Student: The target is a DUF3305 domain-containing protein from Pseudomonas: MKKLEFELQPLRVPSDWTITINNLYEIELTPETAHWFSSSVLLGGARQSTGYCFDSRVEPEGDPKGEFVVEFLTIKYDRKGEPIGDSAKTLEIFRTTCKKKYIEKIEQYMREN

The starting nanobody is: QWQLVESGGGLVQAGGSLRLSCTASGRTLSNVYAGWYRQTAGNEREWVAFILPLGMTLYADSVKGRFTISRDNAKNTVYLQMNSLKPEDTAVYYCARIDNKIGTDDSSTYWGQGTPVTVSS

Computed backbone of the complex, before any changes:
């Protein structure tokens, strides 16, 4: 019987960054856990003051042999604080099979931007 | 040689709903910016919604909360679910596929033929 509920993955998030979507749990990607990695967005975040943000998932979704994929981008915001969607620009797409490298890359991006 | 094919436009009363579809042949919609613009006569095309390569969605203020963009990668199709329609939503709706070249400001946009939407009061 599966009554166990996993905790979210601890992340080092700088004070002016917001994690906007969080479906990343403190588990490894295996055949037994793959359904926990099936979300269309696994982890996403933004720093609205600068417009830097990221979005990520496993590709293929829920595949135990999948890659962690992160899109790093900028978005401009209007005076009301709403995103101007056609201003979005992709800076980098990063792929890895290693969850540790995926997390480290995101944390580094947040520190540096 | 490849095409974006829009469907689902038509006439609807205010407060009603429509679902627009955009299917690509020959090119994927799963790893690009894809979305919708709309245009009234004598005006420039207005951005409505995008879905980004990894699934982030973005909306113009005028449609936020009423419209939902989604993508079905298996069908190579992007949808725009339009609820609570207003007469101001009357326009020709264009599907757009945007190649956003990474590391540059350059992009290229490919447009569908457009699908008319009329919202009557």
């Amino acid at each position: 019987m599966k009554k166990l509920e996993f905790e979210l993955q601890p992340l080092r998030v700088p004070s002016d960054w917001t994690i906007t979507i969080n479906n990343l749990y403190e588990i490894e990607l295996t055949p037994e856990t793959a359904h926990w990695f099936s979300s269309s967005v696994l982890l996403g975040g933004a720093r609205q003051s600068t417009g830097y943000c990221f979005d990520s998932r496993v590709e293929p979704e829920g595949d135990p042999k999948g890659e962690f994929v992160v899109e790093f981008l900028t978005i401009k915001y209007d005076r009301k604080g709403e995103p101007i969607g056609d201003s979005a620009k992709t800076l980098e797409i990063f792929r890895t099979t290693c969850k540790k490298k995926y997390i480290e890359k995101i944390e580094q991006y947040m520190r540096e931007n | 040689q490849w095409q974006l094919v829009e469907s689902g436009g038509g006439l609807v009363q205010a407060g009603g709903s429509l679902r627009l579809s955009c299917t690509a042949s020959g090119r994927t919609l799963s790893n690009v910016y894809a979305g919708w613009y709309r245009q009234t006569a004598g005006n420039e095309r207005e951005w409505v919604a995008f879905i980004l390569p990894l699934g982030m969605t973005l909306y113009a203020d005028s449609v936020k909360g009423r419209f939902t963009i989604s993508r079905d990668n298996a069908k190579n199709t992007v949808y725009l679910q339009m609820n609570s329609l207003k007469p101001e939503d009357t326009a020709v709706y264009y599907c757009a596929r945007i190649d956003n070249k990474i590391g540059t400001d350059d992009s290229s946009t490919y447009w569908g033929q457009g699908t008319p939407v009329t919202v009557s009061s």

Tutor: All structures and outcomes here are computed predictions, not measurements.

Student: What does the first trial, Leu52→Pro in the nanobody's CDR2, do?

Tutor: It is predicted to impair binding severely. Leu52 only grazes the target's Glu71 and Leu73, and the proline variant has no reliable placement on the target. Such light contacts do not explain so large a loss.

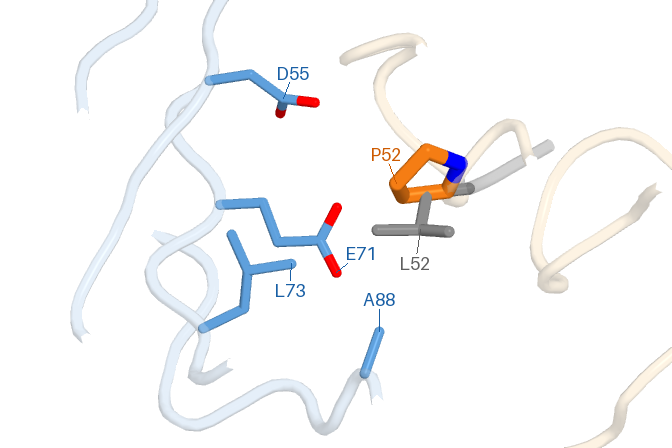
Leu52→Pro, with the old side chain gray, the new one orange, and target Asp55, Glu71, Leu73 and Ala88 blue. Only one of the repeated predictions is pictured each time, with dashes for its possible hydrogen bonds; the description keeps to bonds found in a majority of the models.

Student: What about Leu54→His in the same loop?

Tutor: This variant is predicted to bind far worse. Leu54 rests against the target's strand residues Asp55, Val69, Val70 and Glu71. With histidine the complex is uncertain, but a polar ring may be a poor substitute for leucine beside the valines.

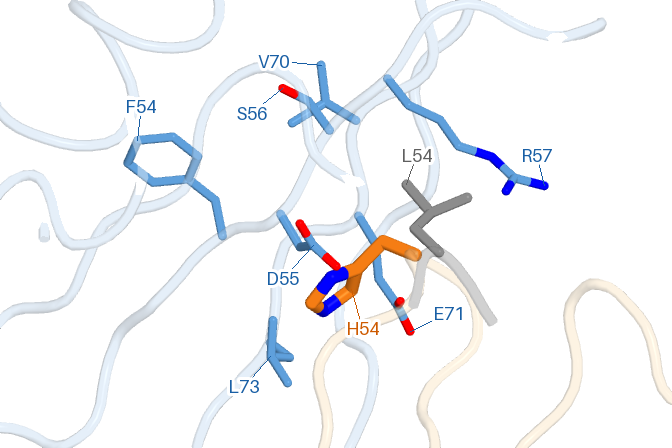
Leu54→His, laid onto the earlier design's pose, near target Asp55, Arg57, Val70 and Glu71.

Student: And Asp105→Phe, in CDR3?

Tutor: That is predicted to be damaging. The backbone of Asp105 hydrogen-bonds to target Lys89, whereas phenylalanine yields no dependable pose. Losing a negative charge near that lysine may be the cost.

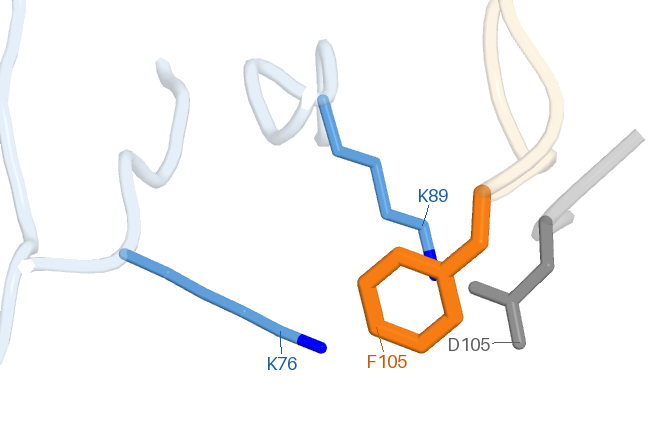
Asp105→Phe with target Lys76 and Lys89.

Student: How does Ser107→Asp, also in CDR3, fare?

Tutor: It is predicted to be tolerated, with binding essentially unchanged, and is not kept. A glancing contact with target Lys89 becomes a salt bridge, and binder Tyr33 gains a hydrogen bond to that lysine's backbone. However, binder Asp105 loses its bond to the lysine, and binder Leu54 and Ile102 lose some packing, so the changes may cancel.

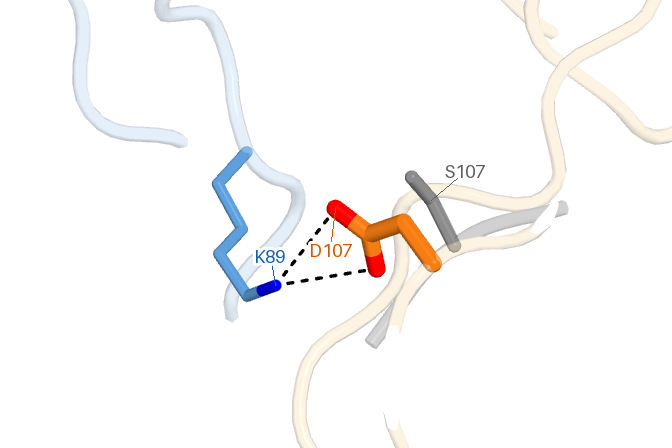
Ser107→Asp with target Lys89.

Student: What happens with Leu54→Tyr?

Tutor: Binding is predicted to be worse. Leucine's packing on the target strands gives way to an uncertain arrangement. Taken with histidine, this suggests that the patch suits a branched aliphatic side chain better than a flat ring.

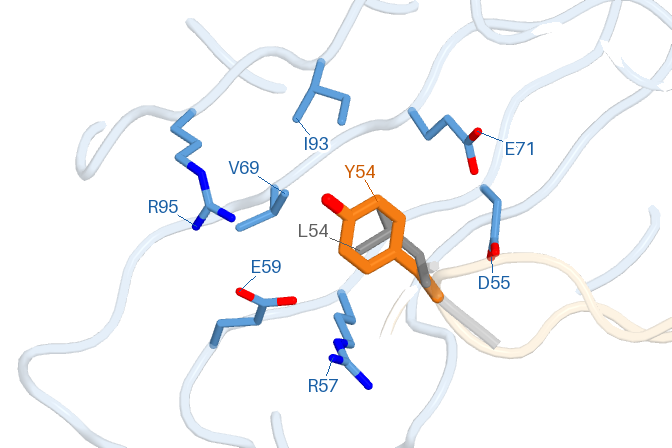
Leu54→Tyr among target Asp55, Arg57, Val69 and Glu71.

Student: And Met56→Gln, further along CDR2?

Tutor: The mutation is predicted to impair binding. Met56 lies against target Asp55 and hydrogen-bonds to it through the binder's backbone. The variant cannot be placed reliably, but glutamine is similar in length, so methionine's hydrophobic character may be what matters.

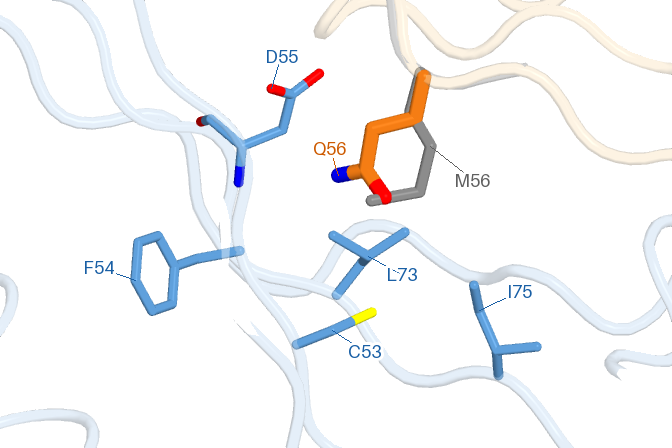
Met56→Gln, laid onto the earlier design's pose, near target Cys53, Asp55, Leu73 and Ile75.

Student: What does Leu52→Trp do?

Tutor: It is predicted to be very damaging. Leucine just brushes target Glu71 and Leu73, and no convincing complex forms with tryptophan. The large indole may crowd the loop, since a light contact need not mean spare room.

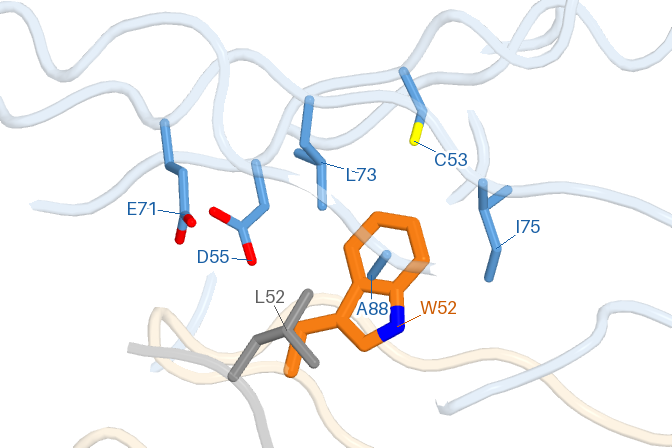
Leu52→Trp with target Asp55, Glu71, Leu73 and Ala88.

Student: What about Asn100→Ala in CDR3?

Tutor: The nanobody is predicted to bind worse. Asn100 only skims target Ala88 and Lys89, and the alanine variant's pose is uncertain. The amide may contribute more than those contacts show.

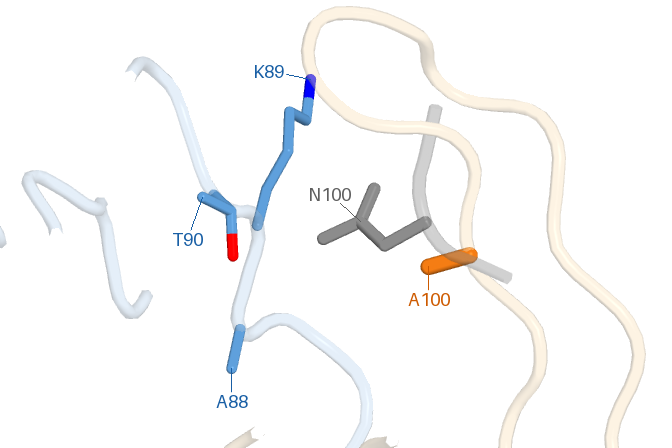
Asn100→Ala with target Ala88, Lys89 and Thr90.

Student: And Asn100→Ser?

Tutor: This too is predicted to impair binding. No trustworthy pose shows what replaces asparagine's light contacts. Serine is polar but short, so polarity alone seems insufficient here.

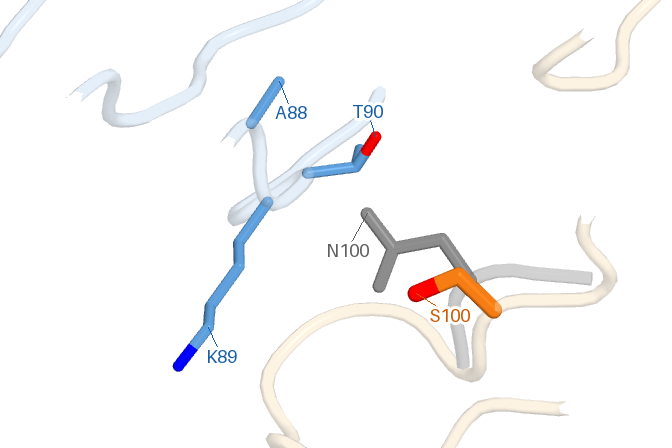
Asn100→Ser beside target Ala88, Lys89 and Thr90.

Student: And Asn100→Gln?

Tutor: It is predicted to improve binding, and this variant replaces the starting design as the baseline. Where asparagine hardly reached the target, glutamine packs against its Lys89 and hydrogen-bonds to the backbone of its Thr90. The extra methylene probably brings the amide within range.

Nearby, binder Gly103 gains a backbone-to-backbone hydrogen bond with target Thr90, and binder Asp105 trades its backbone bond to target Lys89 for a salt bridge. Target Asp55, however, loses its packing with binder Leu54 and its hydrogen bond with binder Met56.

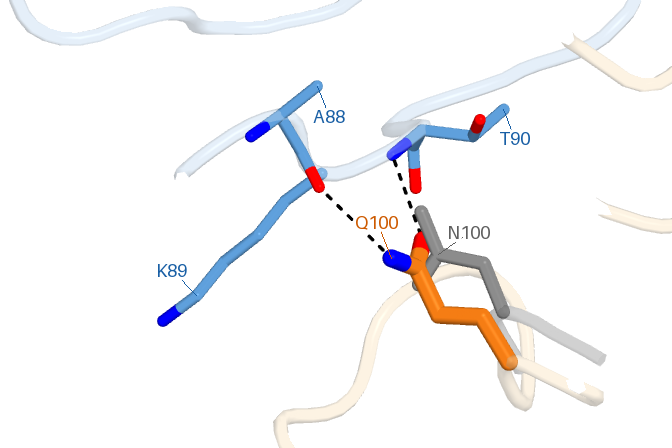
Asn100→Gln near target Ala88, Lys89 and Thr90.

Student: How does Gly103→Gln fare on that baseline?

Tutor: It is predicted to bind worse. Glycine's backbone bond to target Thr90 disappears, and glutamine finds no lasting contact in return. CDR3 may need glycine's flexibility or small size to lie against that strand.

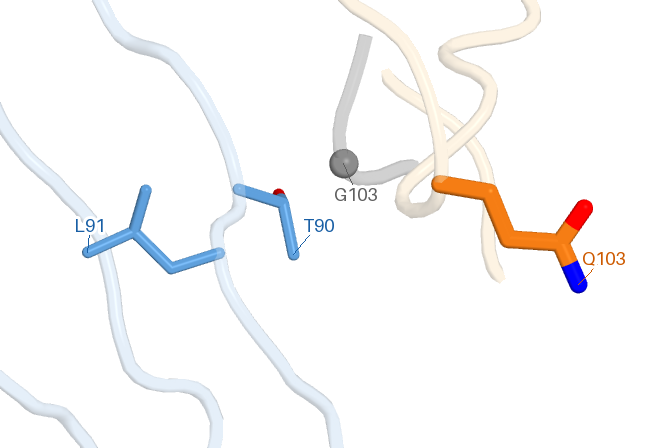
Gly103→Gln with target Thr90 and Leu91.

Student: What does Pro53→Arg do in CDR2?

Tutor: It is predicted to improve binding greatly, and joins Gln100 in the baseline. Proline made only slight contact with target Glu71 and Thr90. Arginine packs against both, forming a salt bridge with the glutamate and a hydrogen bond with the threonine, so its reach and positive charge seem well suited. Binder Tyr37 also gains a hydrogen bond to target Asp86, and binder Leu54 settles against target Asp55 and Arg57.

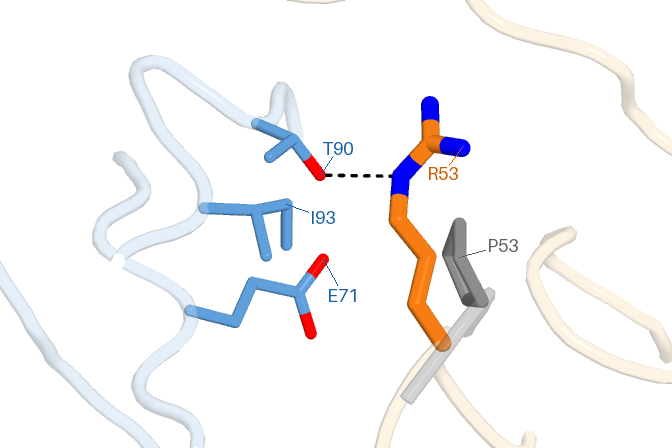
Pro53→Arg with target Glu71, Thr90 and Ile93.

Student: What about the framework mutation Leu58→Ser?

Tutor: Binding is predicted to be far worse. Leucine covers target Ile75, Pro83 and Gly85. Serine keeps the proline contact and hydrogen-bonds to the glycine's backbone, but no longer reaches the isoleucine. Binder Asp61 meanwhile swaps packing on target Glu82 for a salt bridge with target Lys80. The new polar contacts apparently cannot replace the hydrophobic packing.

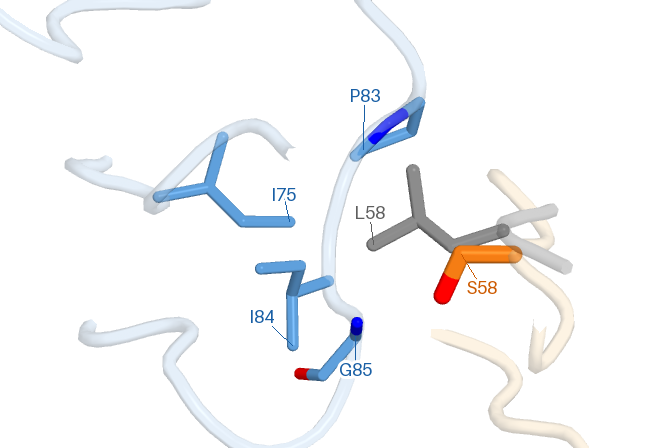
Leu58→Ser with target Ile75, Pro83, Ile84 and Gly85.

Student: What does Leu52→Pro do on the current baseline?

Tutor: Here it is predicted to be advantageous, and it is carried forward. Leucine was packing against target Ala88, while proline only grazes target Glu71 and Leu73. The gains lie with its neighbors: the backbone of binder Leu54 hydrogen-bonds to target Glu71, and binder Met56 meets target Leu73.

The same mutation is predicted to be very damaging in the starting design. Proline may shape CDR2 usefully only once Arg53, Gln100 or both are present. It also no longer sits next to another proline, but the trials do not separate these explanations.

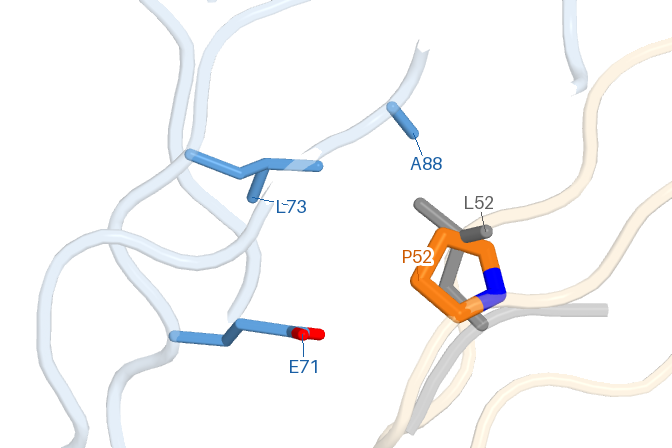
Leu52→Pro with target Glu71, Leu73 and Ala88.

Student: And Gln100→Tyr?

Tutor: That is predicted to impair binding sharply. Gln100 now packs against target Lys89 and Thr90, hydrogen-bonding to both the threonine's backbone and its side chain. Tyrosine leaves the complex unresolved, and its bulky, rigid ring probably cannot reproduce the amide's geometry.

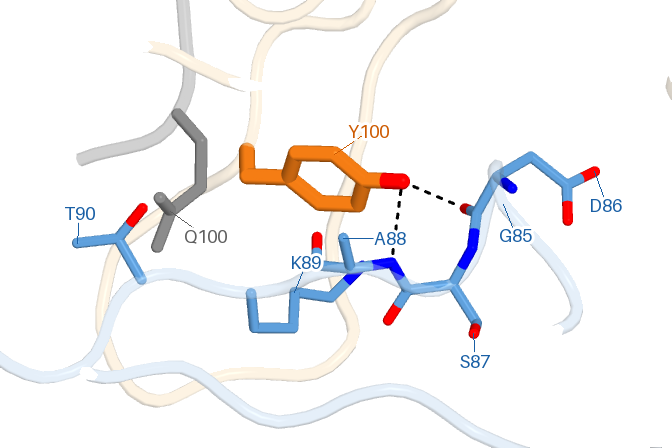
Gln100→Tyr beside the target stretch from Gly85 to Thr90.

Student: What happens with Gly103→Leu?

Tutor: The variant is predicted to bind much worse. Glycine pairs its backbone with that of target Thr90, while leucine gives no credible pose. Both a polar and a hydrophobic replacement fare poorly, which suggests that a sizeable side chain is itself the problem.

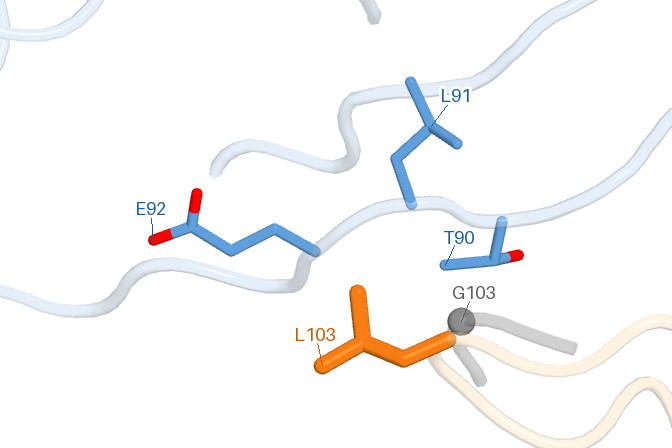
Gly103→Leu with target Thr90, Leu91 and Glu92.

Student: Which design is best overall?

Tutor: The one carrying Leu52→Pro, Pro53→Arg and Asn100→Gln, which is predicted to bind far better than the start: QWQLVESGGGLVQAGGSLRLSCTASGRTLSNVYAGWYRQTAGNEREWVAFIPRLGMTLYADSVKGRFTISRDNAKNTVYLQMNSLKPEDTAVYYCARIDQKIGTDDSSTYWGQGTPVTVSS

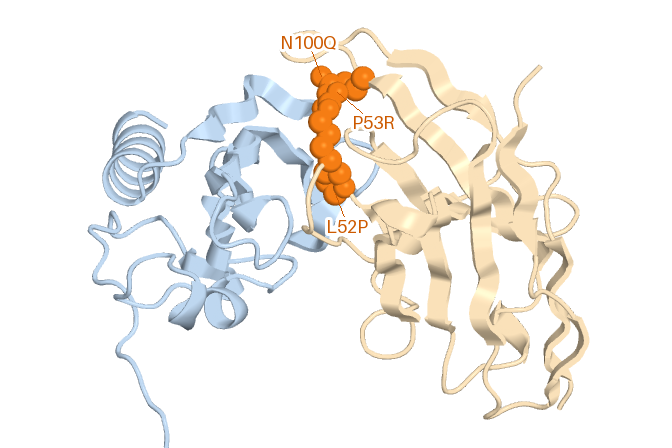
The final complex, with the target pale blue, the binder pale orange, and the side chains of Leu52→Pro, Pro53→Arg and Asn100→Gln as orange spheres.

Student: What does this target want from a binder?

Tutor: The predictions favor polar side chains long enough to reach its strands: Arg53 for target Glu71 and Thr90, and Gln100 for target Lys89 and Thr90. They favor keeping Gly103 for backbone pairing and the acidic Asp105 beside target Lys89. Around these, binder Leu54, Met56 and Leu58 supply nonpolar packing, while Pro52 helps only in the design that already has Arg53 and Gln100.

The modelled interface also rests on binder Tyr33, Tyr37, Trp47 and Phe50, whose rings line the target from Ile84 to Thr90, and on a salt bridge from binder Lys64 to target Glu82, though no trial tests them.

In the binder, the predictions argue against rings at positions 54, 100 and 105, tryptophan at 52, short side chains at 100, polar replacements at 56 and 58, and added bulk at 103.